# Shaping a nanobody against Aeropyrum thioredoxin

## The starting design

The binder is a 116-residue nanobody (VHH), and its target is thioredoxin from Aeropyrum. Residues are numbered sequentially along each chain, without an antibody numbering scheme. Nothing here is measured: every structure and every effect on binding is a computed prediction.

Target sequence: MSLSYVKEGLAVLEDGRLIYITPEEFRQLLQGDAILAVYSKTCPHCHRDWPQLIQASKEVDVPIVMFIWGSLIGERELSAARLEMNKAGVEGTPTLVFYKEGRIVDKLVGATPWSLKVEKAREIYGGEGHHHHHH

Starting binder: QVQLQESGGGLVQAGGSLRLSCAASGNISSIKGMGWYRQAPGKEREFVAGILSGVALYADSVKGRFTISRDNAKNTVYLQMNSLKPEDTAVYYCAAQLAGSTTRYWGQGTQVTVSS

Here is the predicted structure of the unmutated complex.
């Protein structure tokens, strides 16, 4: 699904599917282990990056908590997202912000390959996971 | 196209426990999240607990006292409510969230009354 057809708001991206959430659910998810993904419908880099995020969502084990920004965004949704963006120093889109136990521990700024998104997530949340043992 | 049926409400003394259940039926294959909201007289409906993307979420006022769980085989979500307080008195509503939609489905609610 192209970002052009995606509804603006707060959502969880799970296995390539969006589940729209309230500001309260948004805040509660970010108190644990989660990735905040800040995307804009008017940002060309966000449109190009969207397939990479979708692919990464099939590989990461923590929630990807979306803020999808556009001209029709509601005030409550914008307020909740802006608070987190300010805490993380988010200045552009797309940006991934990595939360561990509710603390911001890293960011990925700009369009990046899905494999880099997944590698970063595994370093933060998964511990080891390389080759000596698959299971 | 989703129906939600709550059960397990009632009258209980402060410090007591109740277990709420919510069974989902109908077009349930799209349900990605389930949870509980509550509404006391004269107040807005507020979030209590939910399971979304495999993560259990709790309002601050119920953390440590309430536990949410889900039985996927039965399409049923449970809310174990311990150490109940008079301020937990409300109608408790089950809610379901579907993938790709902003539509939420609500049950009819079940009354929980906690006496001092």
């Amino acid at each position: 699904m192209s970002l052009s057809y995606v509804k603006e708001g707060l959502a969880v991206l799970e296995d390539g599917r969006l589940i729209y959430i309230t500001p309260e659910e948004f805040r509660q998810l970010l108190q644990g282990d989660a990735i905040l993904a800040v995307y804009s419908k008017t940002c060309p880099h966000c449109h190009r990056d969207w397939p990479q995020l979708i692919q990464a969502s099939k590989e990461v084990d923590v929630p990807i908590v979306m803020f999808i920004w556009g001209s029709l965004i509601g005030e409550r949704e914008l307020s909740a997202a802006r608070l987190e963006m300010n805490k993380a120093g988010v200045e552009g889109t797309p940006t991934l912000v990595f939360y561990k136990e509710g603390r911001i521990v890293d960011k990925l700024v700009g369009a990046t390959p899905w494999s880099l998104k997944v590698e970063k997530a595994r370093e933060i949340y998964g511990g080891e996971g390389h080759h000596h043992h698959h299971h | 196209q989703v129906q939600l049926q709550e059960s397990g409400g009632g009258l209980v003394q402060a410090g007591g426990s109740l277990r709420l259940s919510c069974a989902a039926s109908g077009n349930i294959s799209s349900i990605k999240g389930m949870g509980w909201y509550r509404q006391a007289p004269g107040k807005e409906r507020e979030f209590v607990a939910g399971i979304l993307s495999g993560v259990a979420l709790y309002a601050d006022s119920v953390k440590g006292r309430f536990t949410i769980s889900r039985d996927n085989a039965k399409n049923t979500v449970y809310l174990q409510m311990n150490s109940l307080k008079p301020e937990d008195t409300a109608v408790y509503y089950c809610a379901a969230q579907l993938a790709g939609s902003t539509t939420r489905y609500w049950g009819q609610g079940t009354q929980v009354t906690v006496s001092s």

The binder's CDR2 spans the target's strands and an adjoining helix. Its Leu52 rests on target Val12 and Ile19, Ser53 hydrogen-bonds to Glu14, Val55 meets Leu29 and Pro63, and Leu57 lies against Gln28 and Leu29. In CDR1, Lys32 leans on target Ile19, near the like charge of Arg17.

In CDR3, Gly100 makes a backbone hydrogen bond with target Leu18, Thr102 lies against Lys7 and Tyr20, and Arg104 forms a salt bridge with Glu25. From the framework, Tyr37 and Lys63 hydrogen-bond to target Glu25 and Gln31 respectively, and Phe47 covers Glu24.

Each design makes its swaps in the incumbent, the best binder so far, and is compared with it.

## The loops facing the target's strands

The binder bearing Ser53→Arg and Ala99→Ser is predicted to engage the target far less tightly than the starting design. The model finds no reliable placement for it. Binder Ser53 hydrogen-bonds to target Glu14, while Ala99 grazes Arg17 and Leu18. Arginine complements Glu14 in charge but may be too long here, though neither swap is tested alone.

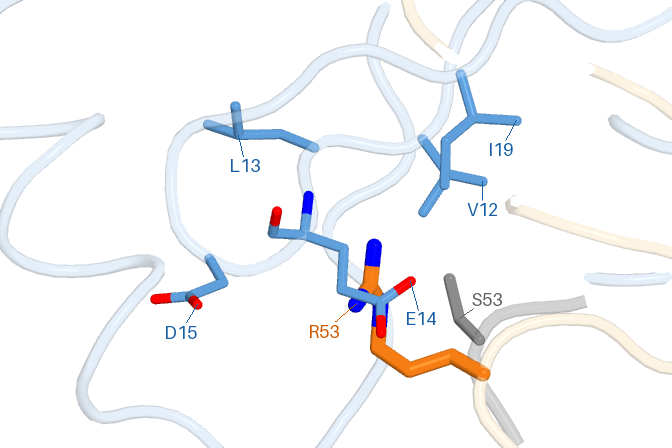
Ser53→Arg overlaid on the earlier pose near target Val12, Glu14 and Ile19, with the old side chain gray, the new one orange and target residues blue. The close-ups each come from a single predicted structure, whose polar contacts are dashed; only those that persist from model to model count as bonds in the text.

Introduced together, Lys32→Glu and Leu52→Lys severely impair predicted binding. No dependable pose emerges. Glutamate should relieve the repulsion between binder position 32 and target Arg17, but lysine puts a charge where Leu52 covers the nonpolar Val12 and Ile19. That could outweigh any benefit, although the two effects cannot be separated.

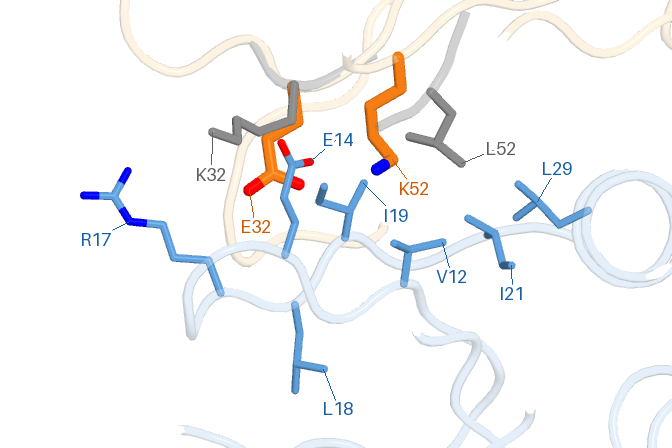
Leu52→Lys and Lys32→Glu overlaid on the earlier pose, with target Val12, Arg17 and Ile19.

In predicted binding, the Leu52→Ile and Ser53→Ala design is improved. It becomes the incumbent. Binder Ile52 keeps target Val12 and exchanges Ile19 for Ile21 and Glu25, while Ala53 gives up the hydrogen bond and only brushes Val12 and Glu14. The hydrogen bond thus seems dispensable, and isoleucine's earlier branch may fit better between strand and helix.

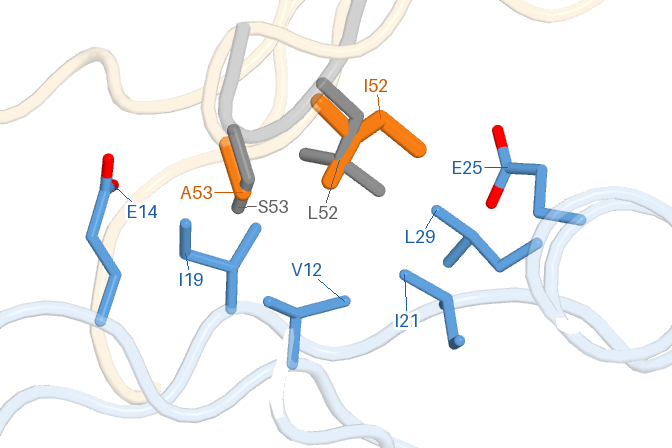
Leu52→Ile and Ser53→Ala among target Val12, Glu14, Ile19, Ile21 and Glu25.

Per the model, binding after Lys32→Tyr and Ser101→Gly moves sharply downward. The complex has no trustworthy arrangement. Binder Lys32 rests on target Ile19, and Ser101 only skims Tyr20. A rigid ring may fit poorly where the flexible lysine lies, or glycine may loosen CDR3.

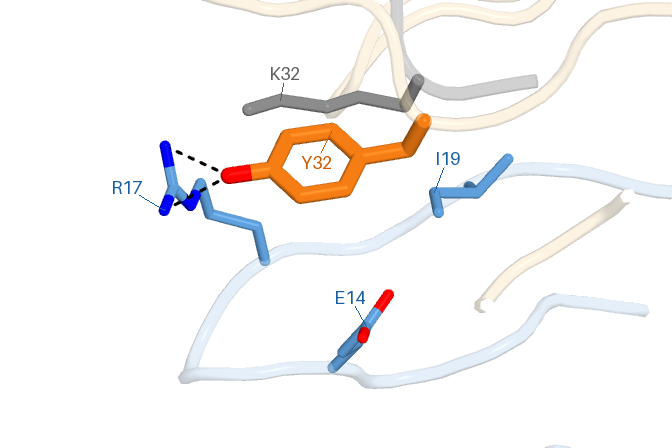
Lys32→Tyr beside target Glu14, Arg17 and Ile19.

For Ala53→Ser with Thr102→Val, expected affinity shows no real departure from the incumbent, which stays. Binder Ser53 touches target Val12 and Glu14 as lightly as alanine does, without regaining its hydrogen bond. Val102 lies on Tyr20 just as threonine does, suggesting that shape matters more there than the hydroxyl.

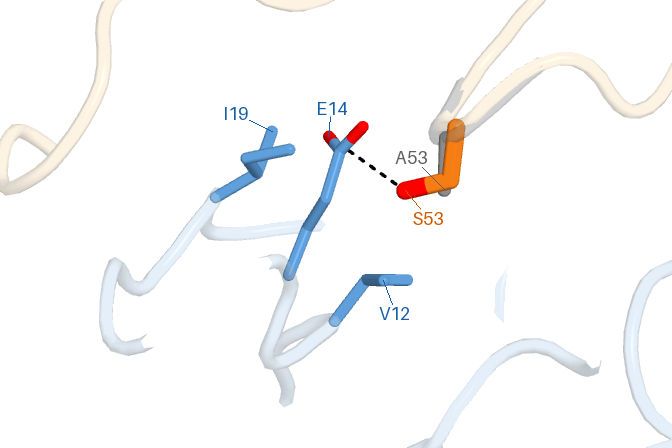
Ala53→Ser beside target Val12, Glu14 and Ile19.

## CDR3 and the helix around Glu25

The binder bearing Arg104→Tyr is predicted to hold the target far less tightly than the incumbent does. It cannot be placed with confidence. Tyrosine has no charge to sustain the salt bridge between binder Arg104 and target Glu25, so this lone swap points to that pair as an anchor.

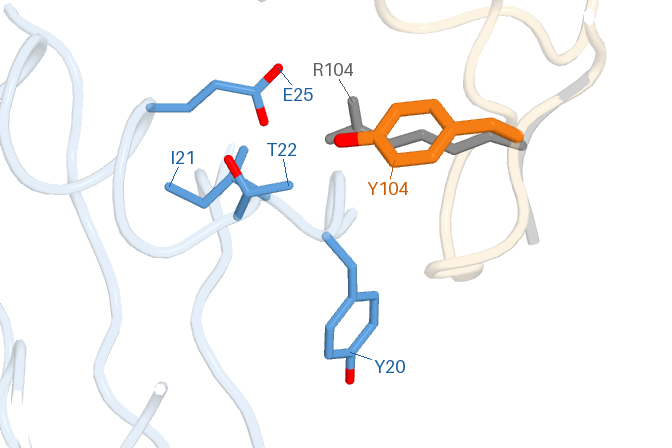
Arg104→Tyr overlaid on the earlier pose, with target Tyr20, Thr22 and Glu25.

Made in the incumbent, Gln97→Lys and Gly100→Val greatly weaken modelled binding. No credible pose remains. Binder Gln97 lies on target Ile19 and hydrogen-bonds to the Tyr20 backbone, while Gly100 pairs with the Leu18 backbone. Lysine may be hard to bury, and valine may resist a backbone shape that glycine adopts easily; either could be responsible.

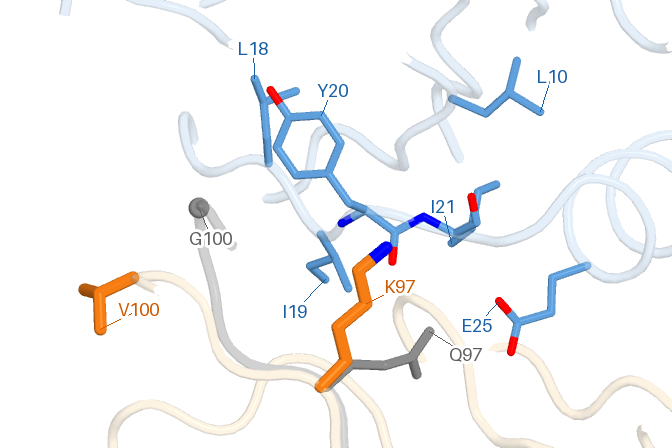
Gln97→Lys and Gly100→Val overlaid on the earlier pose, with target Leu18, Ile19 and Tyr20.

As for computed binding, the Leu57→Asp design is heavily impaired. Its position on the target is uncertain. Binder Leu57 covers Glu25, Gln28 and Leu29 on the target's helix. Aspartate offers less nonpolar surface and would bring a negative charge near Glu25, two plausible reasons for the loss.

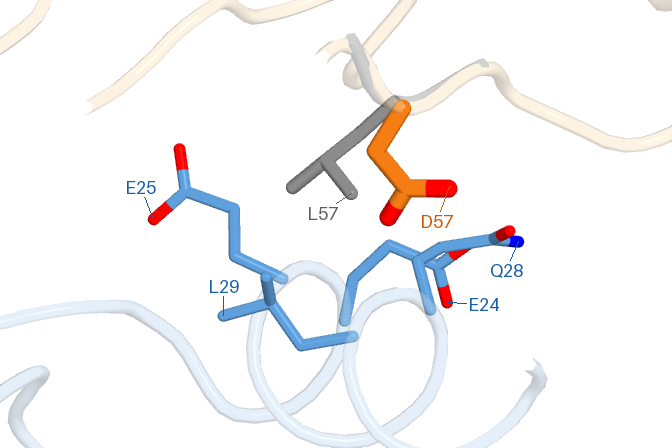
Leu57→Asp overlaid on the earlier pose, with target Glu24, Glu25, Gln28 and Leu29.

After Ser101→Thr and Arg104→Thr, predicted binding falls far below the incumbent's. The model settles on no pose. Binder Ser101 has only a glancing contact with target Tyr20, whereas a short, neutral Thr104 cannot form the Glu25 salt bridge. Position 104 is the likelier cause, given the result with tyrosine alone.

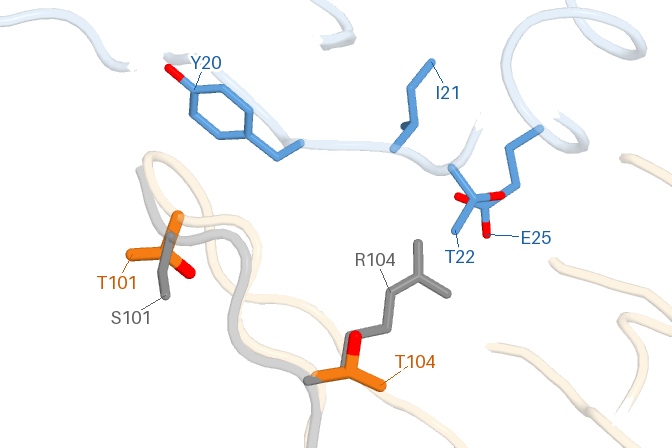
Arg104→Thr and Ser101→Thr overlaid on the earlier pose, with target Tyr20, Thr22 and Glu25.

The affinity forecast for Arg104→Lys is a steep decline from the incumbent. Although the charge is kept, no convincing complex forms. Target Glu25 apparently needs more than a positive partner: arginine reaches farther, and its flat guanidinium group can engage both oxygens of a carboxylate.

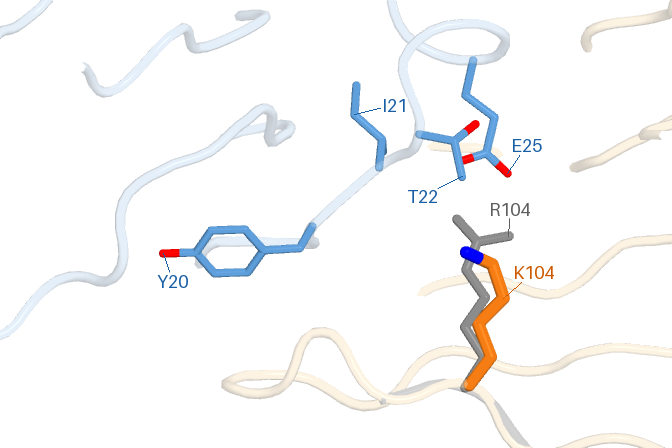
Arg104→Lys overlaid on the earlier pose, with target Tyr20, Thr22 and Glu25.

## The surface around Ile19 and Tyr20

The binder bearing Ala53→Val and Gln97→His is predicted to engage the target more tightly than the incumbent, and replaces it. Binder Val53 sits against target Val12 and Glu14, which alanine only brushes, while Ile52 loses its Val12 contact. His97 keeps Ile19 and trades the Tyr20 backbone hydrogen bond for one to Glu25. Either the fuller packing or the new bond could account for the gain.

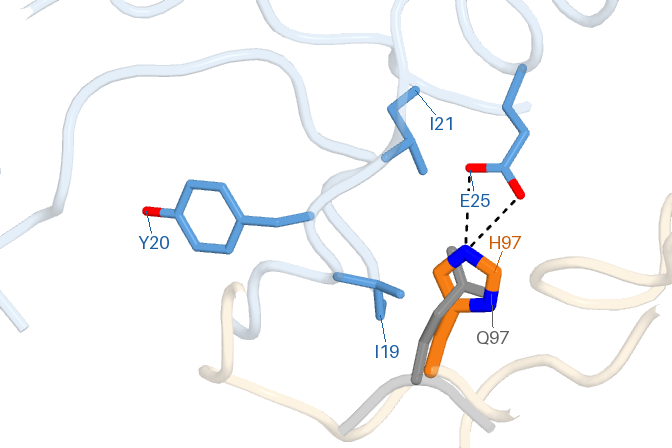
Gln97→His beside target Ile19, Tyr20, Ile21 and Glu25.

Together, Ile52→Phe and Ser101→Met badly undermine predicted binding. The binder has no reliable pose. Its Ile52 rests against target Glu25, where a phenyl ring may be too bulky. Methionine also adds size where Ser101 just reaches Tyr20, so the cause is unresolved.

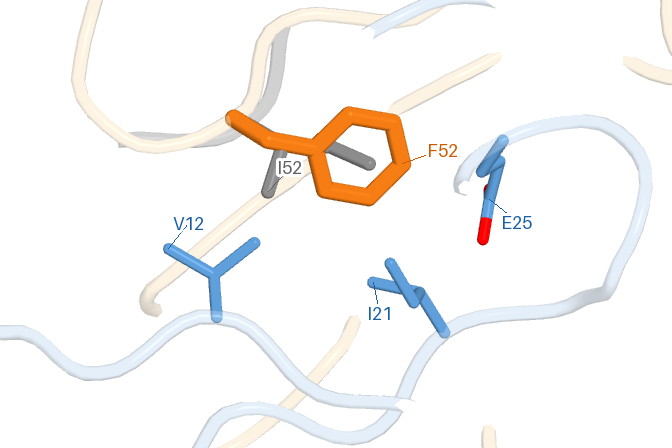
Ile52→Phe overlaid on the earlier pose, with target Val12, Ile21 and Glu25.

In modelled binding, the Tyr58→Leu and Gly100→Arg design is much poorer. Binder Leu58 grazes target Gln28 as tyrosine does. Arg100, however, only skims Met1 and Leu18, and the backbone hydrogen bond to Leu18 is gone. That loss is the likelier cause, and it fits the idea that this part of the loop needs glycine.

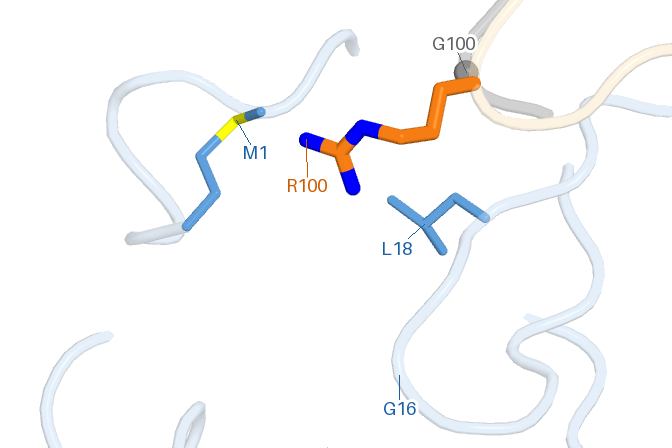
Gly100→Arg near target Met1, Gly16 and Leu18.

According to the model, His97→Glu with Arg104→His sends binding steeply downward. No pose is dependable. Both original binder residues bond to target Glu25. Glutamate would probably repel it, and histidine, short and mostly neutral, is an unlikely stand-in for the salt-bridging arginine.

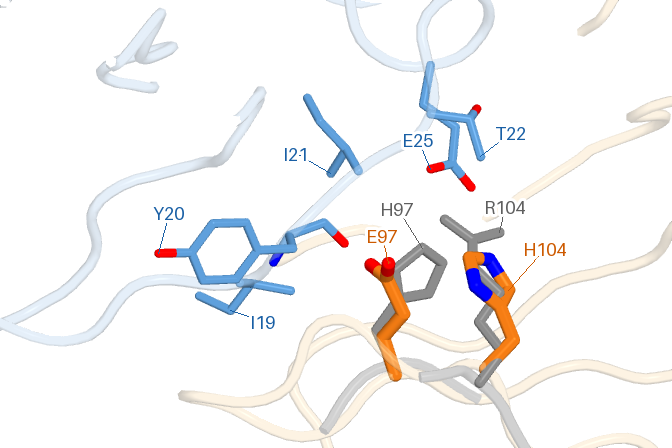
His97→Glu and Arg104→His overlaid on the earlier pose, with target Ile19, Tyr20 and Glu25.

Expected affinity with His97→Arg shows a large drop from the incumbent. The model cannot seat this design with confidence. Binder His97 lies between target Ile19 and Glu25, and arginine might seem a good partner for the acid. The result suggests too little room for a long, charged side chain, especially with Arg104 already engaging Glu25.

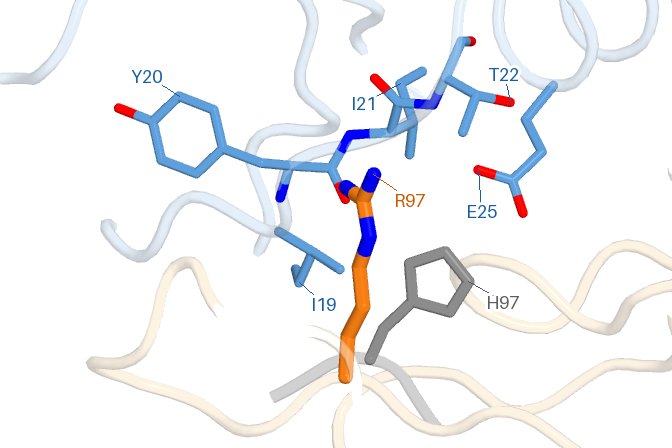
His97→Arg overlaid on the earlier pose, with target Ile19, Tyr20 and Glu25.

The binder bearing Leu57→Glu and His97→Ser is expected to grip the target far less tightly than the incumbent does. It lacks a credible pose. Like aspartate, Glu57 would put an acid where leucine covers target Glu25, Gln28 and Leu29. That could suffice, so little can be concluded about replacing His97, and its Ile19 and Glu25 contacts, with serine.

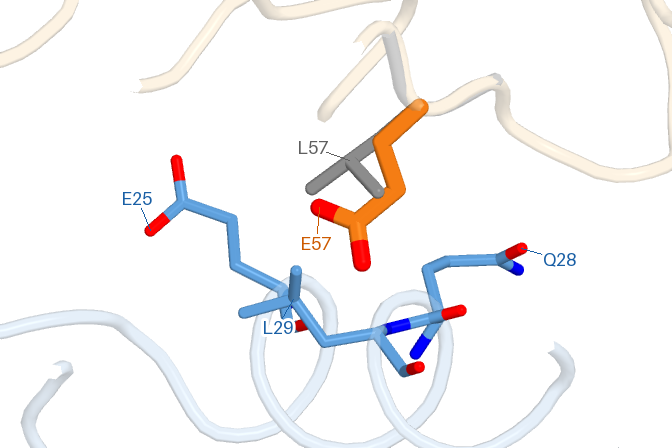
Leu57→Glu overlaid on the earlier pose, with target Glu25, Gln28 and Leu29.

Placed in the incumbent, Ser101→Tyr impairs predicted binding. Both the old and the new binder side chain make only faint contact with target Tyr20, so the ring adds no useful packing. The contacts do not explain the decline.

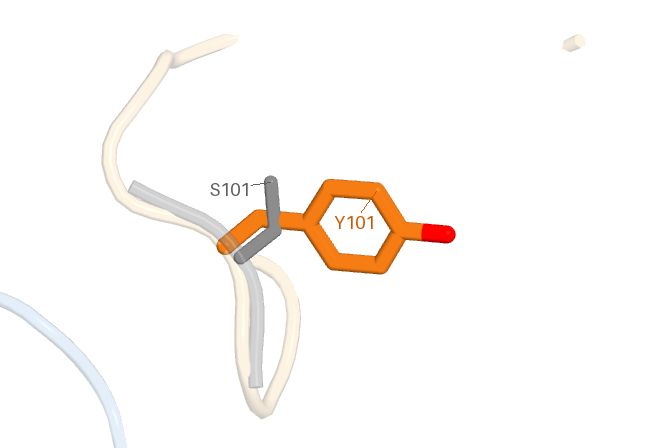
Ser101→Tyr, with no target residue close enough to be drawn.

In predicted binding, the His97→Ala design is greatly improved. It becomes the incumbent. Binder Ala97 gives up the hydrogen bond to target Glu25 and only brushes Ile19 and Tyr20, while binder Tyr37 gains a hydrogen bond to target Thr22. A small side chain may relieve crowding and let the surrounding residues settle. Since the swap comes alone, histidine appears to cost more than its contacts return.

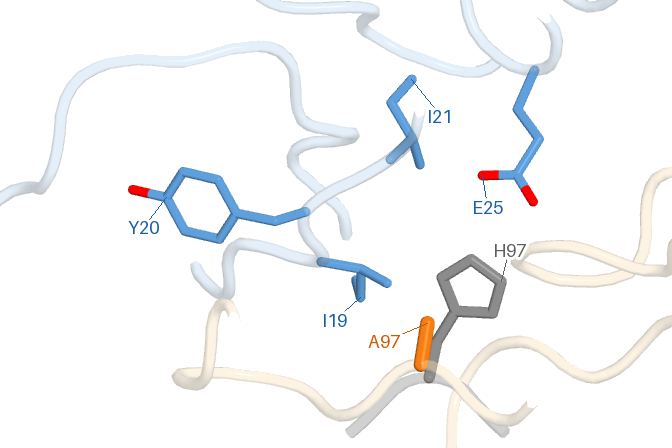
His97→Ala beside target Ile19, Tyr20, Ile21 and Glu25.

## The resulting interface

The best design overall carries Leu52→Ile, Ser53→Val and Gln97→Ala. It is predicted to bind far better than the start, with a confidently modelled interface.

Final binder: QVQLQESGGGLVQAGGSLRLSCAASGNISSIKGMGWYRQAPGKEREFVAGIIVGVALYADSVKGRFTISRDNAKNTVYLQMNSLKPEDTAVYYCAAALAGSTTRYWGQGTQVTVSS

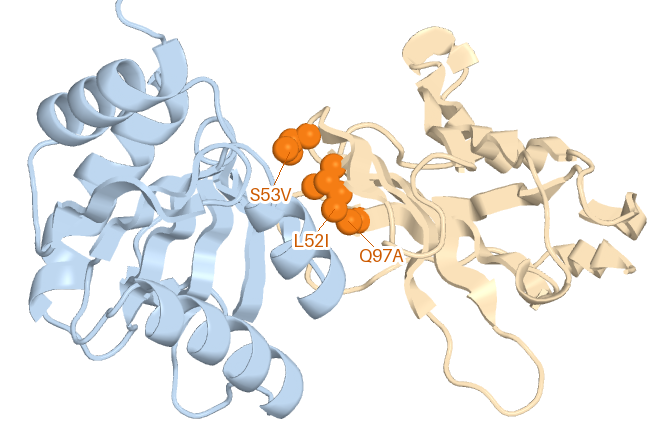
The whole final complex, with the target pale blue, the binder pale orange and the side chains that differ from the start as orange spheres.

## What this target wants from a binder

The predictions favor a binder built around target Glu25. Binder Arg104 supplies the salt bridge, and even lysine does not replace it. Tyr37 hydrogen-bonds to Glu25 and Thr22, Phe47 covers Glu24 and Glu25, and binder Glu44 pairs with target Arg76 farther along the surface.

In CDR2 they favor aliphatic side chains of moderate size: Ile52 against target Ile21 and Glu25, Val53 against Val12 and Glu14, Val55 against Leu29, and Leu57 along the helix. The preferences at 52 and 53 rest on paired swaps and are less certain.

Along the target's strand, they favor alanine at binder position 97 and glycine at 100, whose backbone pairs with Leu18. Binder Lys32 and Ala99 rest on target Ile19, and threonine or valine at 102 appears to suit Tyr20.

The predictions argue against replacing Arg104, placing an acid at 57, arginine at 97 or tyrosine at 101. More tentatively, they disfavor charge or bulk at 52 and 53 and any side chain at 100. Throughout, a comfortable fit seems to matter more than adding a hydrogen bond or a complementary charge.